# Tuning an antibody against a TFIIS central domain-containing protein

Our target was a TFIIS central domain-containing protein from Cunninghamellaceae: MSDTIRQKSTELLQHALGENERLAREIEQAIFDLNPQTDDAAYKNAIRSHVFNLKDPSNPSLKEKVLAGTIDPLWFAEMDANAMASLDRRQSNEILRRSSLLDSLDTEQAKPMKRDLDDPDGYHD

We began with this antibody Fv, numbered sequentially along each chain: VH: QVQLVQSGAELKKPGSSVKVSCKASGYNLTKLIINWVKQAPGQGLEWIGRILRGSGLTHYNQDFKDKATLTVDKSTNTAYMELSSLRSEDTAVYYCARSKLGSLLDWGQGTLVTVSS VL: DIQMTQSPSTLSASVGDRVTITCKASENIGKDLSWYQQKPGKAPKLLIYGASTLHTGVPSRFSGSGSGTDFTLTISSLQPDDFATYYCGQGYLGTVTFGQGTKVEVK

This is the structural model for those sequences.
Amino acid sequence: MSDTIRQKSTELLQHALGENERLAREIEQAIFDLNPQTDDAAYKNAIRSHVFNLKDPSNPSLKEKVLAGTIDPLWFAEMDANAMASLDRRQSNEILRRSSLLDSLDTEQAKPMKRDLDDPDGYHD
Amino acid sequence: QVQLVQSGAELKKPGSSVKVSCKASGYNLTKLIINWVKQAPGQGLEWIGRILRGSGLTHYNQDFKDKATLTVDKSTNTAYMELSSLRSEDTAVYYCARSKLGSLLDWGQGTLVTVSS
Amino acid sequence: DIQMTQSPSTLSASVGDRVTITCKASENIGKDLSWYQQKPGKAPKLLIYGASTLHTGVPSRFSGSGSGTDFTLTISSLQPDDFATYYCGQGYLGTVTFGQGTKVEVK
């Protein structure tokens, strides 16, 4: 993982968090440590997912709780896309149920509800 | 499969400190998050806090923030919990446990810490 | 902090009985609830996570249900190996708390 990619990831998180640099660095470090060092794609996908969900105006409770410290940075870094999307959104109950089952088996298959595609994001533009 | 092996029992005097170790071994330790749990004699389980192996990022139960200090040596995959200013109510079995999303999957065998004059 | 209240505190049962233990959270925790079994002198053991998912190696006579604030652990036909203390535990938003325990003992 290059330092350039990690610095960009931190900048994306910092912007999503209202310019809270310290919190962004903690979250980025946790996401980095929680993803295989041999799989840059897993790390990048985790960063994109967290940034996307922090910016999601239909789920403002996530960002508010992360900024307030109600959601611990390490716990936030562990959340997958379904868990993040469902914090205030009861209509995502089915997605949360499926994600919780898959995570508990410690097996993560691609669940592309949040996978769009990708490269018009913050890494390659 | 992760295995957690803790250091042996400790007999301590009030006012001293103790450092309990928890060595992880097994497959795929990059995501290792170690929690510490207290069980006083005849009592239930009380969460102390957790630490992420990679960065050493911690989260403490507020009741233990002035009692416990969690550290990790990632080169040996060993987590440590130091208890300071020991008192008789600190007498307990202390467990380490690996977690995912708040579930405690693999547990160490426990370390009895006894505080007596 | 989220408080977890188990019921009953002690339960006397015979081999073959259907055993039900309940756990109530002080706030909505979704399905972020686990059940643990502990025998005297041993570390706790995870039985169920995500409210209803059996952990690897756990016998199918154990089941869990519930979401939000009310959760249930059921043992469909109690076996001699099942006499133990059971704890519920939650990890919602990063703080972990446990119920006070339910001791299942021989009638």
């Amino acid at each position: 993982m290059s330092d350039t990619i990690r610095q960009k990831s931190t900048e994306l998180l910092q912007h999503a968090l209202g310019e809270n640099e310290r919190l962004a660095r903690e979250i980025e470090q946790a996401i980095f440590d929680l993803n295989p060092q041999t799989d840059d794609a897993a790390y990048k996908n985790a960063i994109r997912s967290h940034v996307f969900n922090l910016k999601d105006p239909s789920n403002p409770s996530l960002k508010e709780k992360v900024l307030a410290g109600t959601i611990d940075p390490l716990w936030f870094a562990e959340m997958d896309a379904n868990a993040m999307a469902s914090l205030d959104r009861r209509q995502s109950n089915e997605i949360l149920r499926r994600s919780s089952l898959l995570d508990s088996l410690d097996t993560e298959q691609a669940k592309p509800m949040k996978r769009d595609l990708d490269d018009p994001d913050g890494y390659h533009d | 499969q992760v295995q957690l092996v803790q250091s042996g029992a400790e007999l301590k005097k009030p006012g001293s400190s103790v450092k309990v170790s928890c060595k992880a071994s097994g497959y795929n330790l990059t995501k290792l998050i170690i929690n510490w749990v207290k069980q006083a004699p005849g009592q239930g389980l009380e969460w102390i806090g957790r630490i992420l192996r990679g960065s050493g990022l911690t989260h403490y139960n507020q009741d233990f923030k002035d009692k416990a200090t969690l550290t990790v040596d990632k080169s040996t995959n060993t987590a440590y919990m130091e208890l300071s200013s020991l008192r008789s109510e600190d007498t307990a079995v202390y467990y380490c446990a690996r977690s995912k999303l708040g579930s405690l999957l693999d547990w160490g065998q426990g370390t009895l810490v006894t505080v007596s004059s | 902090d989220i408080q977890m209240t188990q019921s009953p505190s002690t339960l006397s049962a015979s081999v073959g009985d259907r055993v039900t233990i309940t756990c109530k959270a002080s706030e909505n925790i979704g399905k972020d609830l686990s059940w643990y079994q502990q025998k005297p002198g041993k570390a706790p053991k995870l039985l169920i996570y995500g409210a209803s998912t059996l952990h690897t190696g756990v016998p199918s006579r154990f089941s869990g249900s519930g979401s939000g604030t009310d959760f249930t652990l059921t043992i469909s036909s109690l076996q001699p190996d099942d006499f133990a203390t059971y704890y519920c535990g939650q990890g919602y938003l990063g703080t972990v708390t446990f119920g006070q325990g339910t001791k299942v003992e021989v009638k």

Every structure and binding change here was computed from a model of the complex, not measured.

## 1. H:G54W, L:Y49M and L:Y92H

Let's start with substitutions in both the heavy (H:) and light (L:) chains; unprefixed residues are the target's. H:Gly54 grazed Asp33, L:Tyr49 hydrogen-bonded to the backbone of Ser104 and Leu105, and L:Tyr92 brushed Trp75 and Leu87.

The variant ranked far below its parent, the best design so far, and was dropped. It could not be placed reliably, so no contacts explained why.

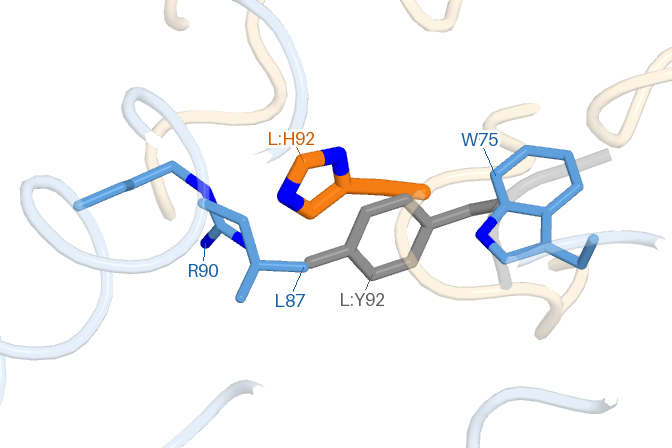
L:Y92H near Trp75, Leu87 and Arg90, with the old side chain gray, the new one orange and target residues blue. Only one of the repeated predictions is pictured each time, with dashes for its possible hydrogen bonds; some don't hold up in repeat predictions, and the text doesn't count them.

## 2. L:N28Y and L:Y92M

L:Asn28 just reached Arg90, while L:Tyr92 skimmed Trp75 and Leu87. Replacing both was predicted to diminish binding sharply, and the parent stayed. Again, no trustworthy pose emerged. Losing L:Tyr92 was a common thread, though not a proven cause.

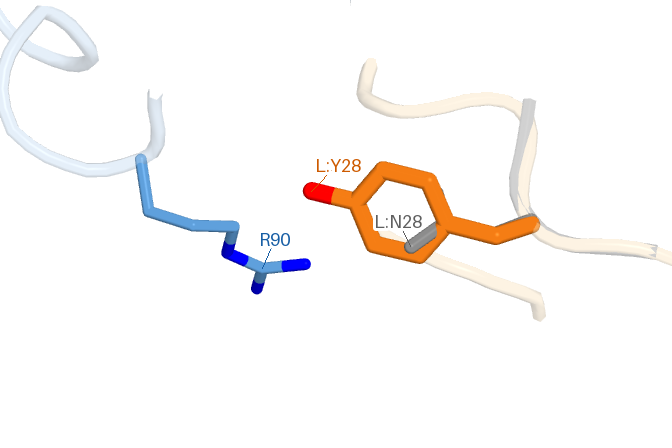
L:N28Y near Arg90, overlaid on the parent's pose.

## 3. L:D32F

In CDR-L1, L:Asp32 made only glancing contact with Trp75. Phenylalanine was predicted to stabilize the complex greatly, and this variant became the parent.

The pose shifted, and L:Phe32 lay against Trp75, Asp121 and Tyr123. H:Leu101 and L:Tyr49 also picked up Tyr123. An aromatic ring probably suited tryptophan's broad surface better than a carboxylate, which is costly to bury.

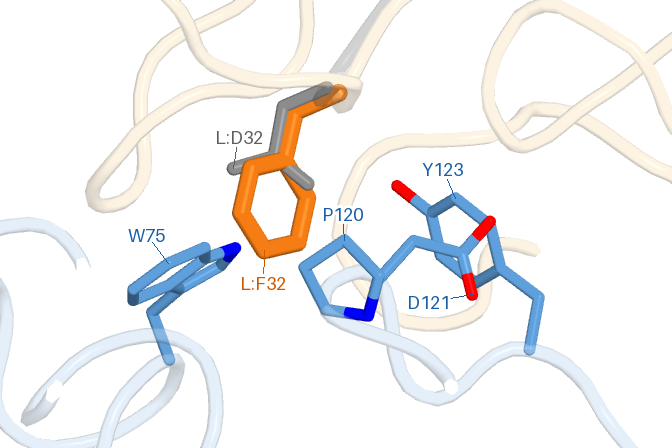
L:D32F with Trp75, Pro120, Asp121 and Tyr123.

## 4. H:S55T and H:L57Y

Now to CDR-H2. H:Ser55 rested on Gln29 and hydrogen-bonded to Asp33 through both backbone and side chain; H:Leu57 grazed Glu26, Ala30 and Leu74. The variant ranked lower and was set aside.

In a shifted pose, H:Tyr57 hydrogen-bonded to Asp72 and met Leu74, but H:Thr55 kept only the backbone bond. Losing serine's other contacts may have outweighed tyrosine's gains.

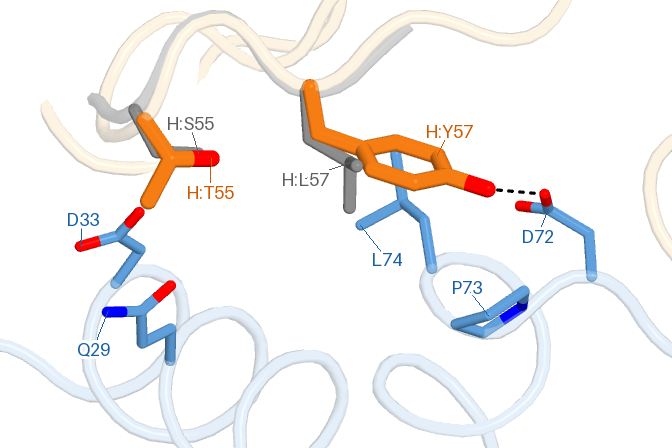
H:L57Y and H:S55T near Gln29, Asp33, Asp72 and Leu74, with the parent overlaid on the new pose.

## 5. H:S55G, H:K100I and L:Y92G

H:Ser55 held Asp33, H:Lys100 formed a salt bridge with Asp125, and L:Tyr92 lightly touched Trp75 and Leu87. Together, the substitutions were predicted to destabilize the complex severely and were discarded. Without a dependable pose, we could only suspect the missing hydroxyl, charge or ring, or loops loosened by glycine.

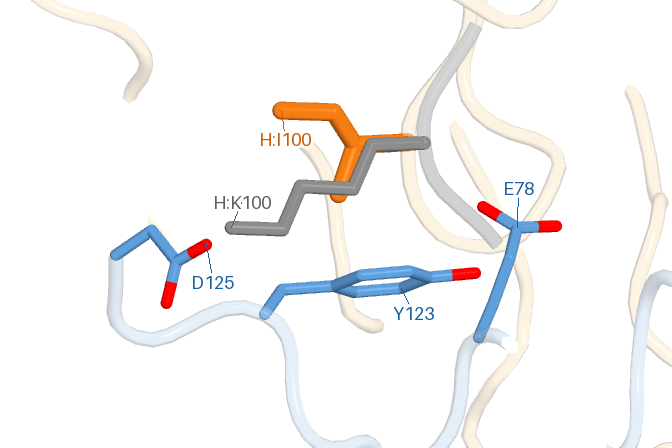
H:K100I near Glu78, Tyr123 and Asp125, overlaid on the parent's pose.

## 6. H:T30R, H:S55Y and H:S103G

H:Thr30 brushed Asp33, the partner of H:Ser55, and H:Ser103 just reached Tyr123. This combination ranked lower, leaving the parent in place.

As the pose shifted, H:Arg30 met Gln37, H:Tyr55 leaned on Glu26 and Gln29, and H:Arg50 bridged to Glu78. However, contacts with Tyr123 vanished, as did the side-chain bond to Asp33, again a plausible cost.

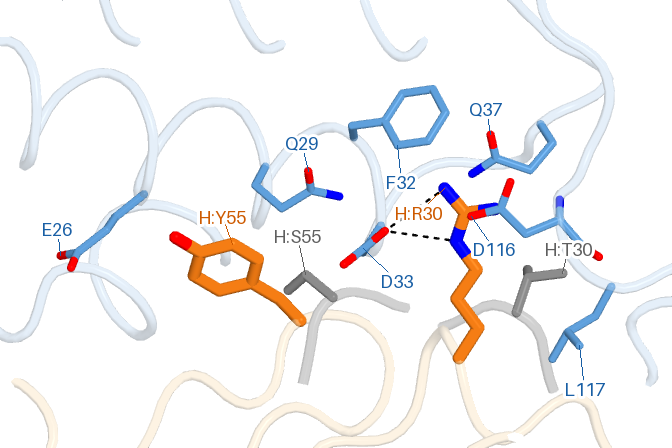
H:S55Y and H:T30R near Glu26, Gln29, Asp33 and Gln37.

## 7. H:S103P

What about changing H:Ser103 alone, with its faint touch on Tyr123? Proline was predicted to diminish binding and was not kept.

It made no lasting contact, and H:Leu101, L:Phe32 and L:Tyr49 all lost interactions with Tyr123. The cost could have come from those losses or from proline constraining the CDR-H3 backbone.

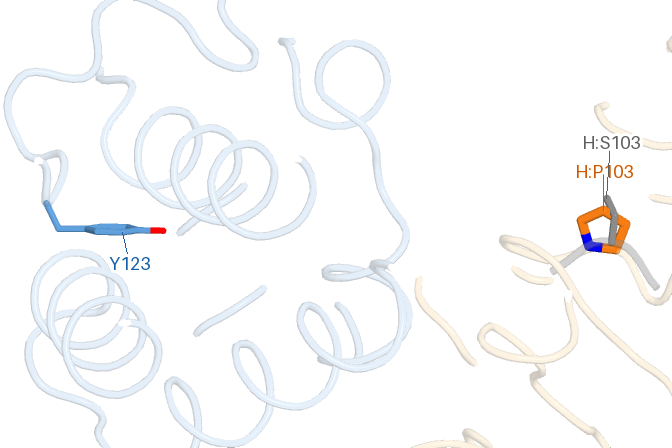
H:S103P beside Tyr123.

## 8. H:S55R, L:L93H and L:G94F

L:Leu93 nestled against Thr70, Ile71 and Trp75, its backbone hydrogen-bonded to that of Asp72. L:Gly94 skimmed Asp72 and Trp75, and H:Ser55 held Asp33.

The variant ranked far lower and was dropped. Its placement was uncertain, so crowding by three larger side chains remained a guess.

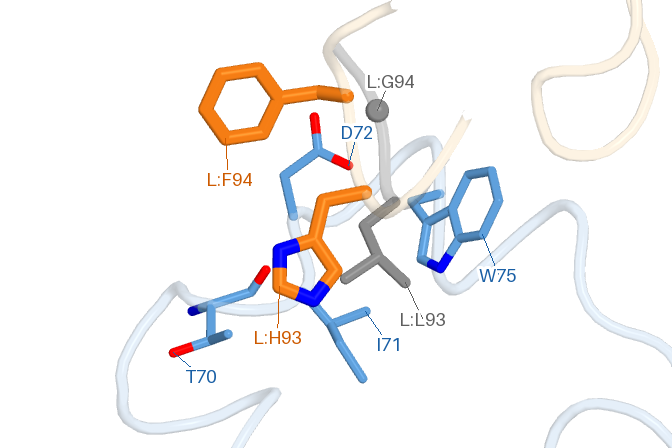
L:L93H and L:G94F with Thr70, Ile71, Asp72 and Trp75.

## 9. H:I33F

In CDR-H1, H:Ile33 sat against Leu34, Leu74 and Glu78. Phenylalanine left predicted binding essentially unchanged, so the parent stayed.

The ring touched the same residues. H:Leu57 gained packing against Glu26, while H:Arg50 and H:Leu52 lost Leu74 and L:Phe32 lost Tyr123. Extra bulk apparently just redistributed contacts.

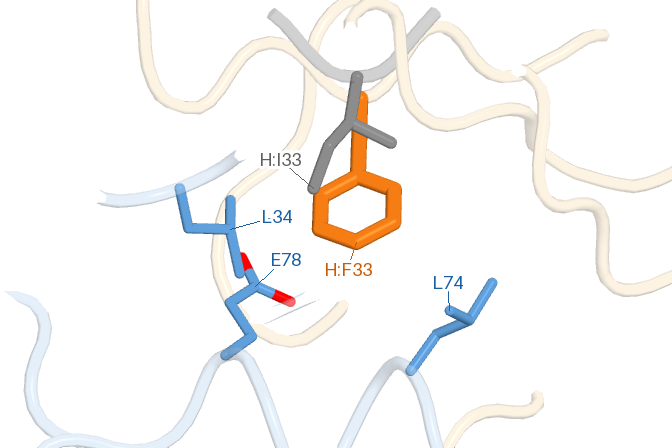
H:I33F with Leu34, Leu74 and Glu78.

## 10. L:K31R and L:Y49Q

L:Lys31 rested on Pro120, while L:Tyr49 lay against Tyr123 and hydrogen-bonded to its backbone. The variant ranked about level and was not adopted.

The pose shifted, neither new residue held a contact, and H:Leu101 and L:Phe32 released Tyr123. Perhaps the target's C-terminal tail contributed little.

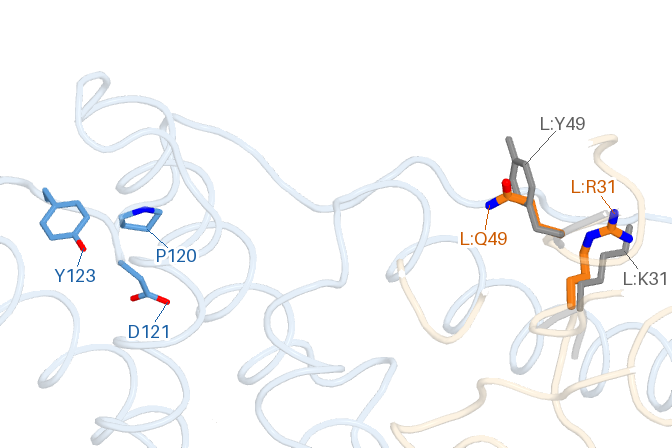
L:K31R and L:Y49Q near Pro120, Asp121 and Tyr123.

## 11. H:T30N and H:S55P

Back to Asp33, grazed by H:Thr30 and hydrogen-bonded by H:Ser55. These substitutions were predicted to destabilize the complex greatly and were discarded.

H:Asn30 made only glancing contacts. H:Pro55 touched Gln29 and Asp33 without hydrogen bonding, and H:Leu52 lost Asp33. Proline has neither a backbone NH nor a hydroxyl, which likely explained much of the drop.

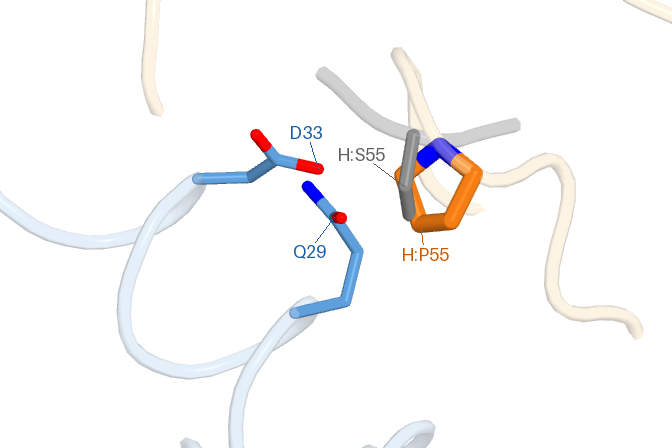
H:S55P with Gln29 and Asp33.

## 12. L:Y49N

Here L:Tyr49, with its packing and hydrogen bond to Tyr123, changed alone. The ranking hardly moved, and the parent remained.

Asparagine found no steady partner, and H:Leu101 and L:Phe32 also lost Tyr123. Those contacts again looked dispensable, making backbone constraint the likelier explanation for H:S103P.

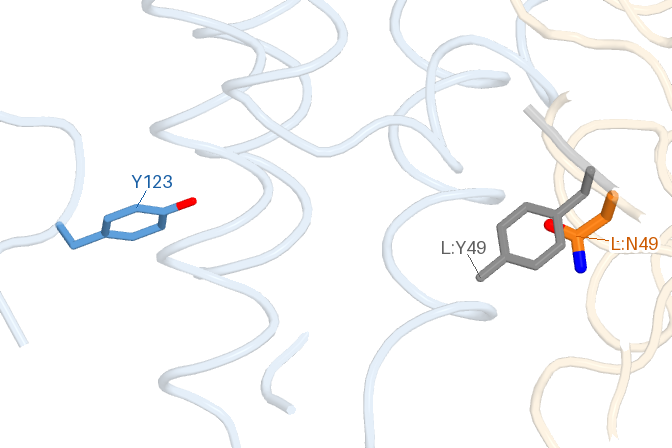
L:Y49N beside Tyr123.

## 13. H:R98S and L:L93M

H:Arg98 had no stable target contact; L:Leu93 touched Thr70, Ile71 and Trp75. The pair was predicted to boost binding and was carried forward.

In a shifted pose lacking the Tyr123 interactions, L:Met93 kept leucine's partners and the backbone bond to Asp72, and also reached Lys65. Its flexible side chain may have fitted better, although H:Ser98, still without a partner, could have helped indirectly.

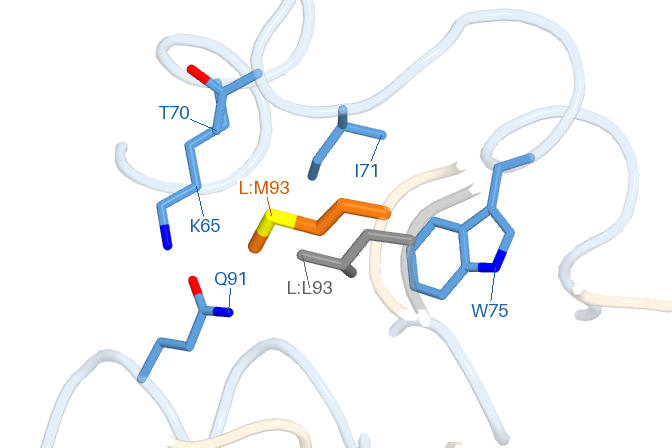
L:L93M with Lys65, Thr70, Ile71 and Trp75.

## 14. H:L101S, H:S103T and L:G30E

H:Leu101 lay against Trp75, Glu78 and Met79, its backbone hydrogen-bonded to Glu78. Neither H:Ser103 nor L:Gly30 steadily engaged the target. The variant ranked higher and became the parent.

L:Glu30 formed a salt bridge with Arg90, H:Ser101 kept only the backbone bond, and H:Thr103 stayed unengaged. The pose shifted, costing some heavy-chain packing and the L:Gly91 backbone bond to Trp75. The new charge pair plausibly outweighed these losses, but it was never tested alone.

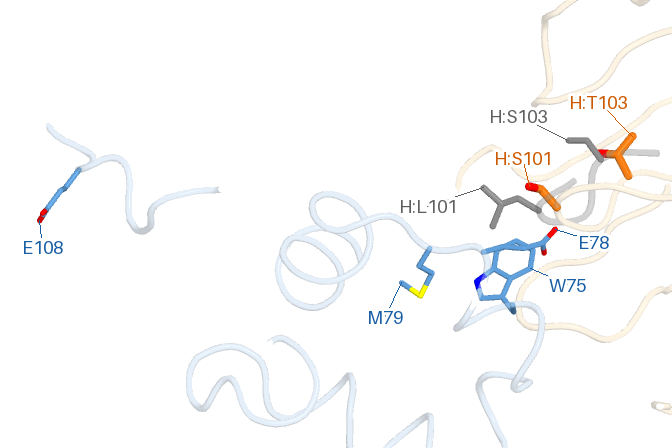
H:L101S and H:S103T near Trp75, Glu78 and Met79.

## 15. H:S55T, L:G91D and L:Y92R

L:Tyr92 now rested on Trp75, L:Gly91 grazed it, and H:Ser55 still held Asp33. Replacing them was predicted to diminish binding steeply, so the parent stood.

The antibody adopted a different pose. L:Arg92 bridged to Asp80 and met Asn82 and Ala83, L:Asp91 had no steady partner, and H:Thr55 kept only Gln29. The new bridge seemingly could not repay the contacts lost at Asp33 and Trp75.

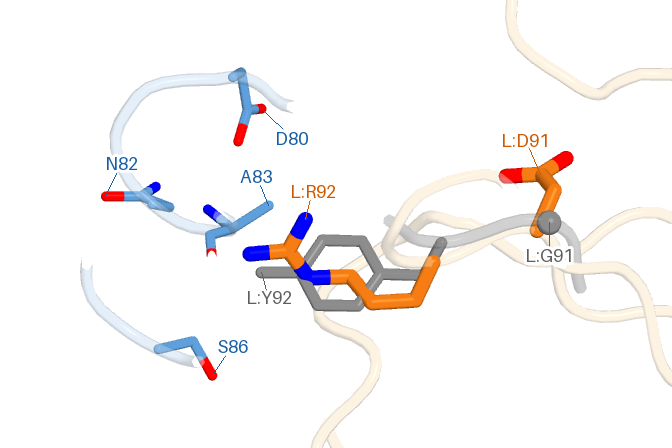
L:Y92R and L:G91D near Asp80, Asn82 and Ala83, with the parent overlaid on the new pose.

## What this target wants

Variant 14 was the overall best and ranked far above the start. It carried L:D32F, H:R98S, L:L93M, H:L101S, H:S103T and L:G30E: VH: QVQLVQSGAELKKPGSSVKVSCKASGYNLTKLIINWVKQAPGQGLEWIGRILRGSGLTHYNQDFKDKATLTVDKSTNTAYMELSSLRSEDTAVYYCASSKSGTLLDWGQGTLVTVSS VL: DIQMTQSPSTLSASVGDRVTITCKASENIEKFLSWYQQKPGKAPKLLIYGASTLHTGVPSRFSGSGSGTDFTLTISSLQPDDFATYYCGQGYMGTVTFGQGTKVEVK

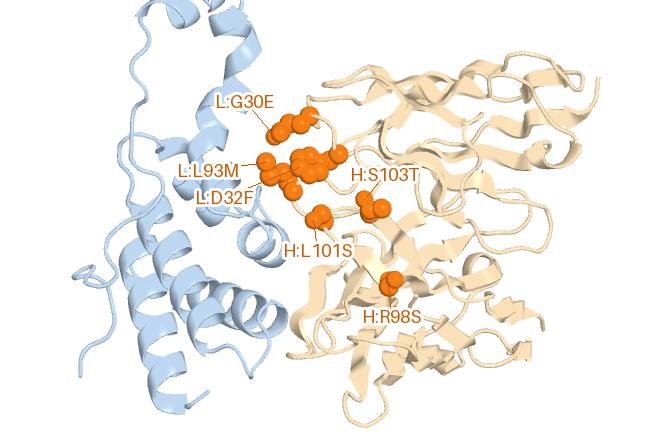
The final complex, with the target pale blue, the antibody pale orange and substituted side chains as orange spheres.

So what should you take home? The predictions favored aromatic and hydrophobic side chains around Trp75: L:Phe32, the only gain isolated by a single substitution, alongside L:Tyr92 and L:Met93. H:Ile33 and H:Leu52 similarly covered Leu74.

Around that packing, they favored matched polar partners: H:Ser55 for Asp33, H:Arg50 and H:His59 for Asp72, the H:Ser101 backbone for Glu78, and probably the acidic L:Glu30 for Arg90.

They disfavored proline in place of H:Ser103, and every variant replacing H:Ser55 or L:Tyr92, although neither was changed alone. Contacts with the tail around Tyr123 appeared not to be worth pursuing.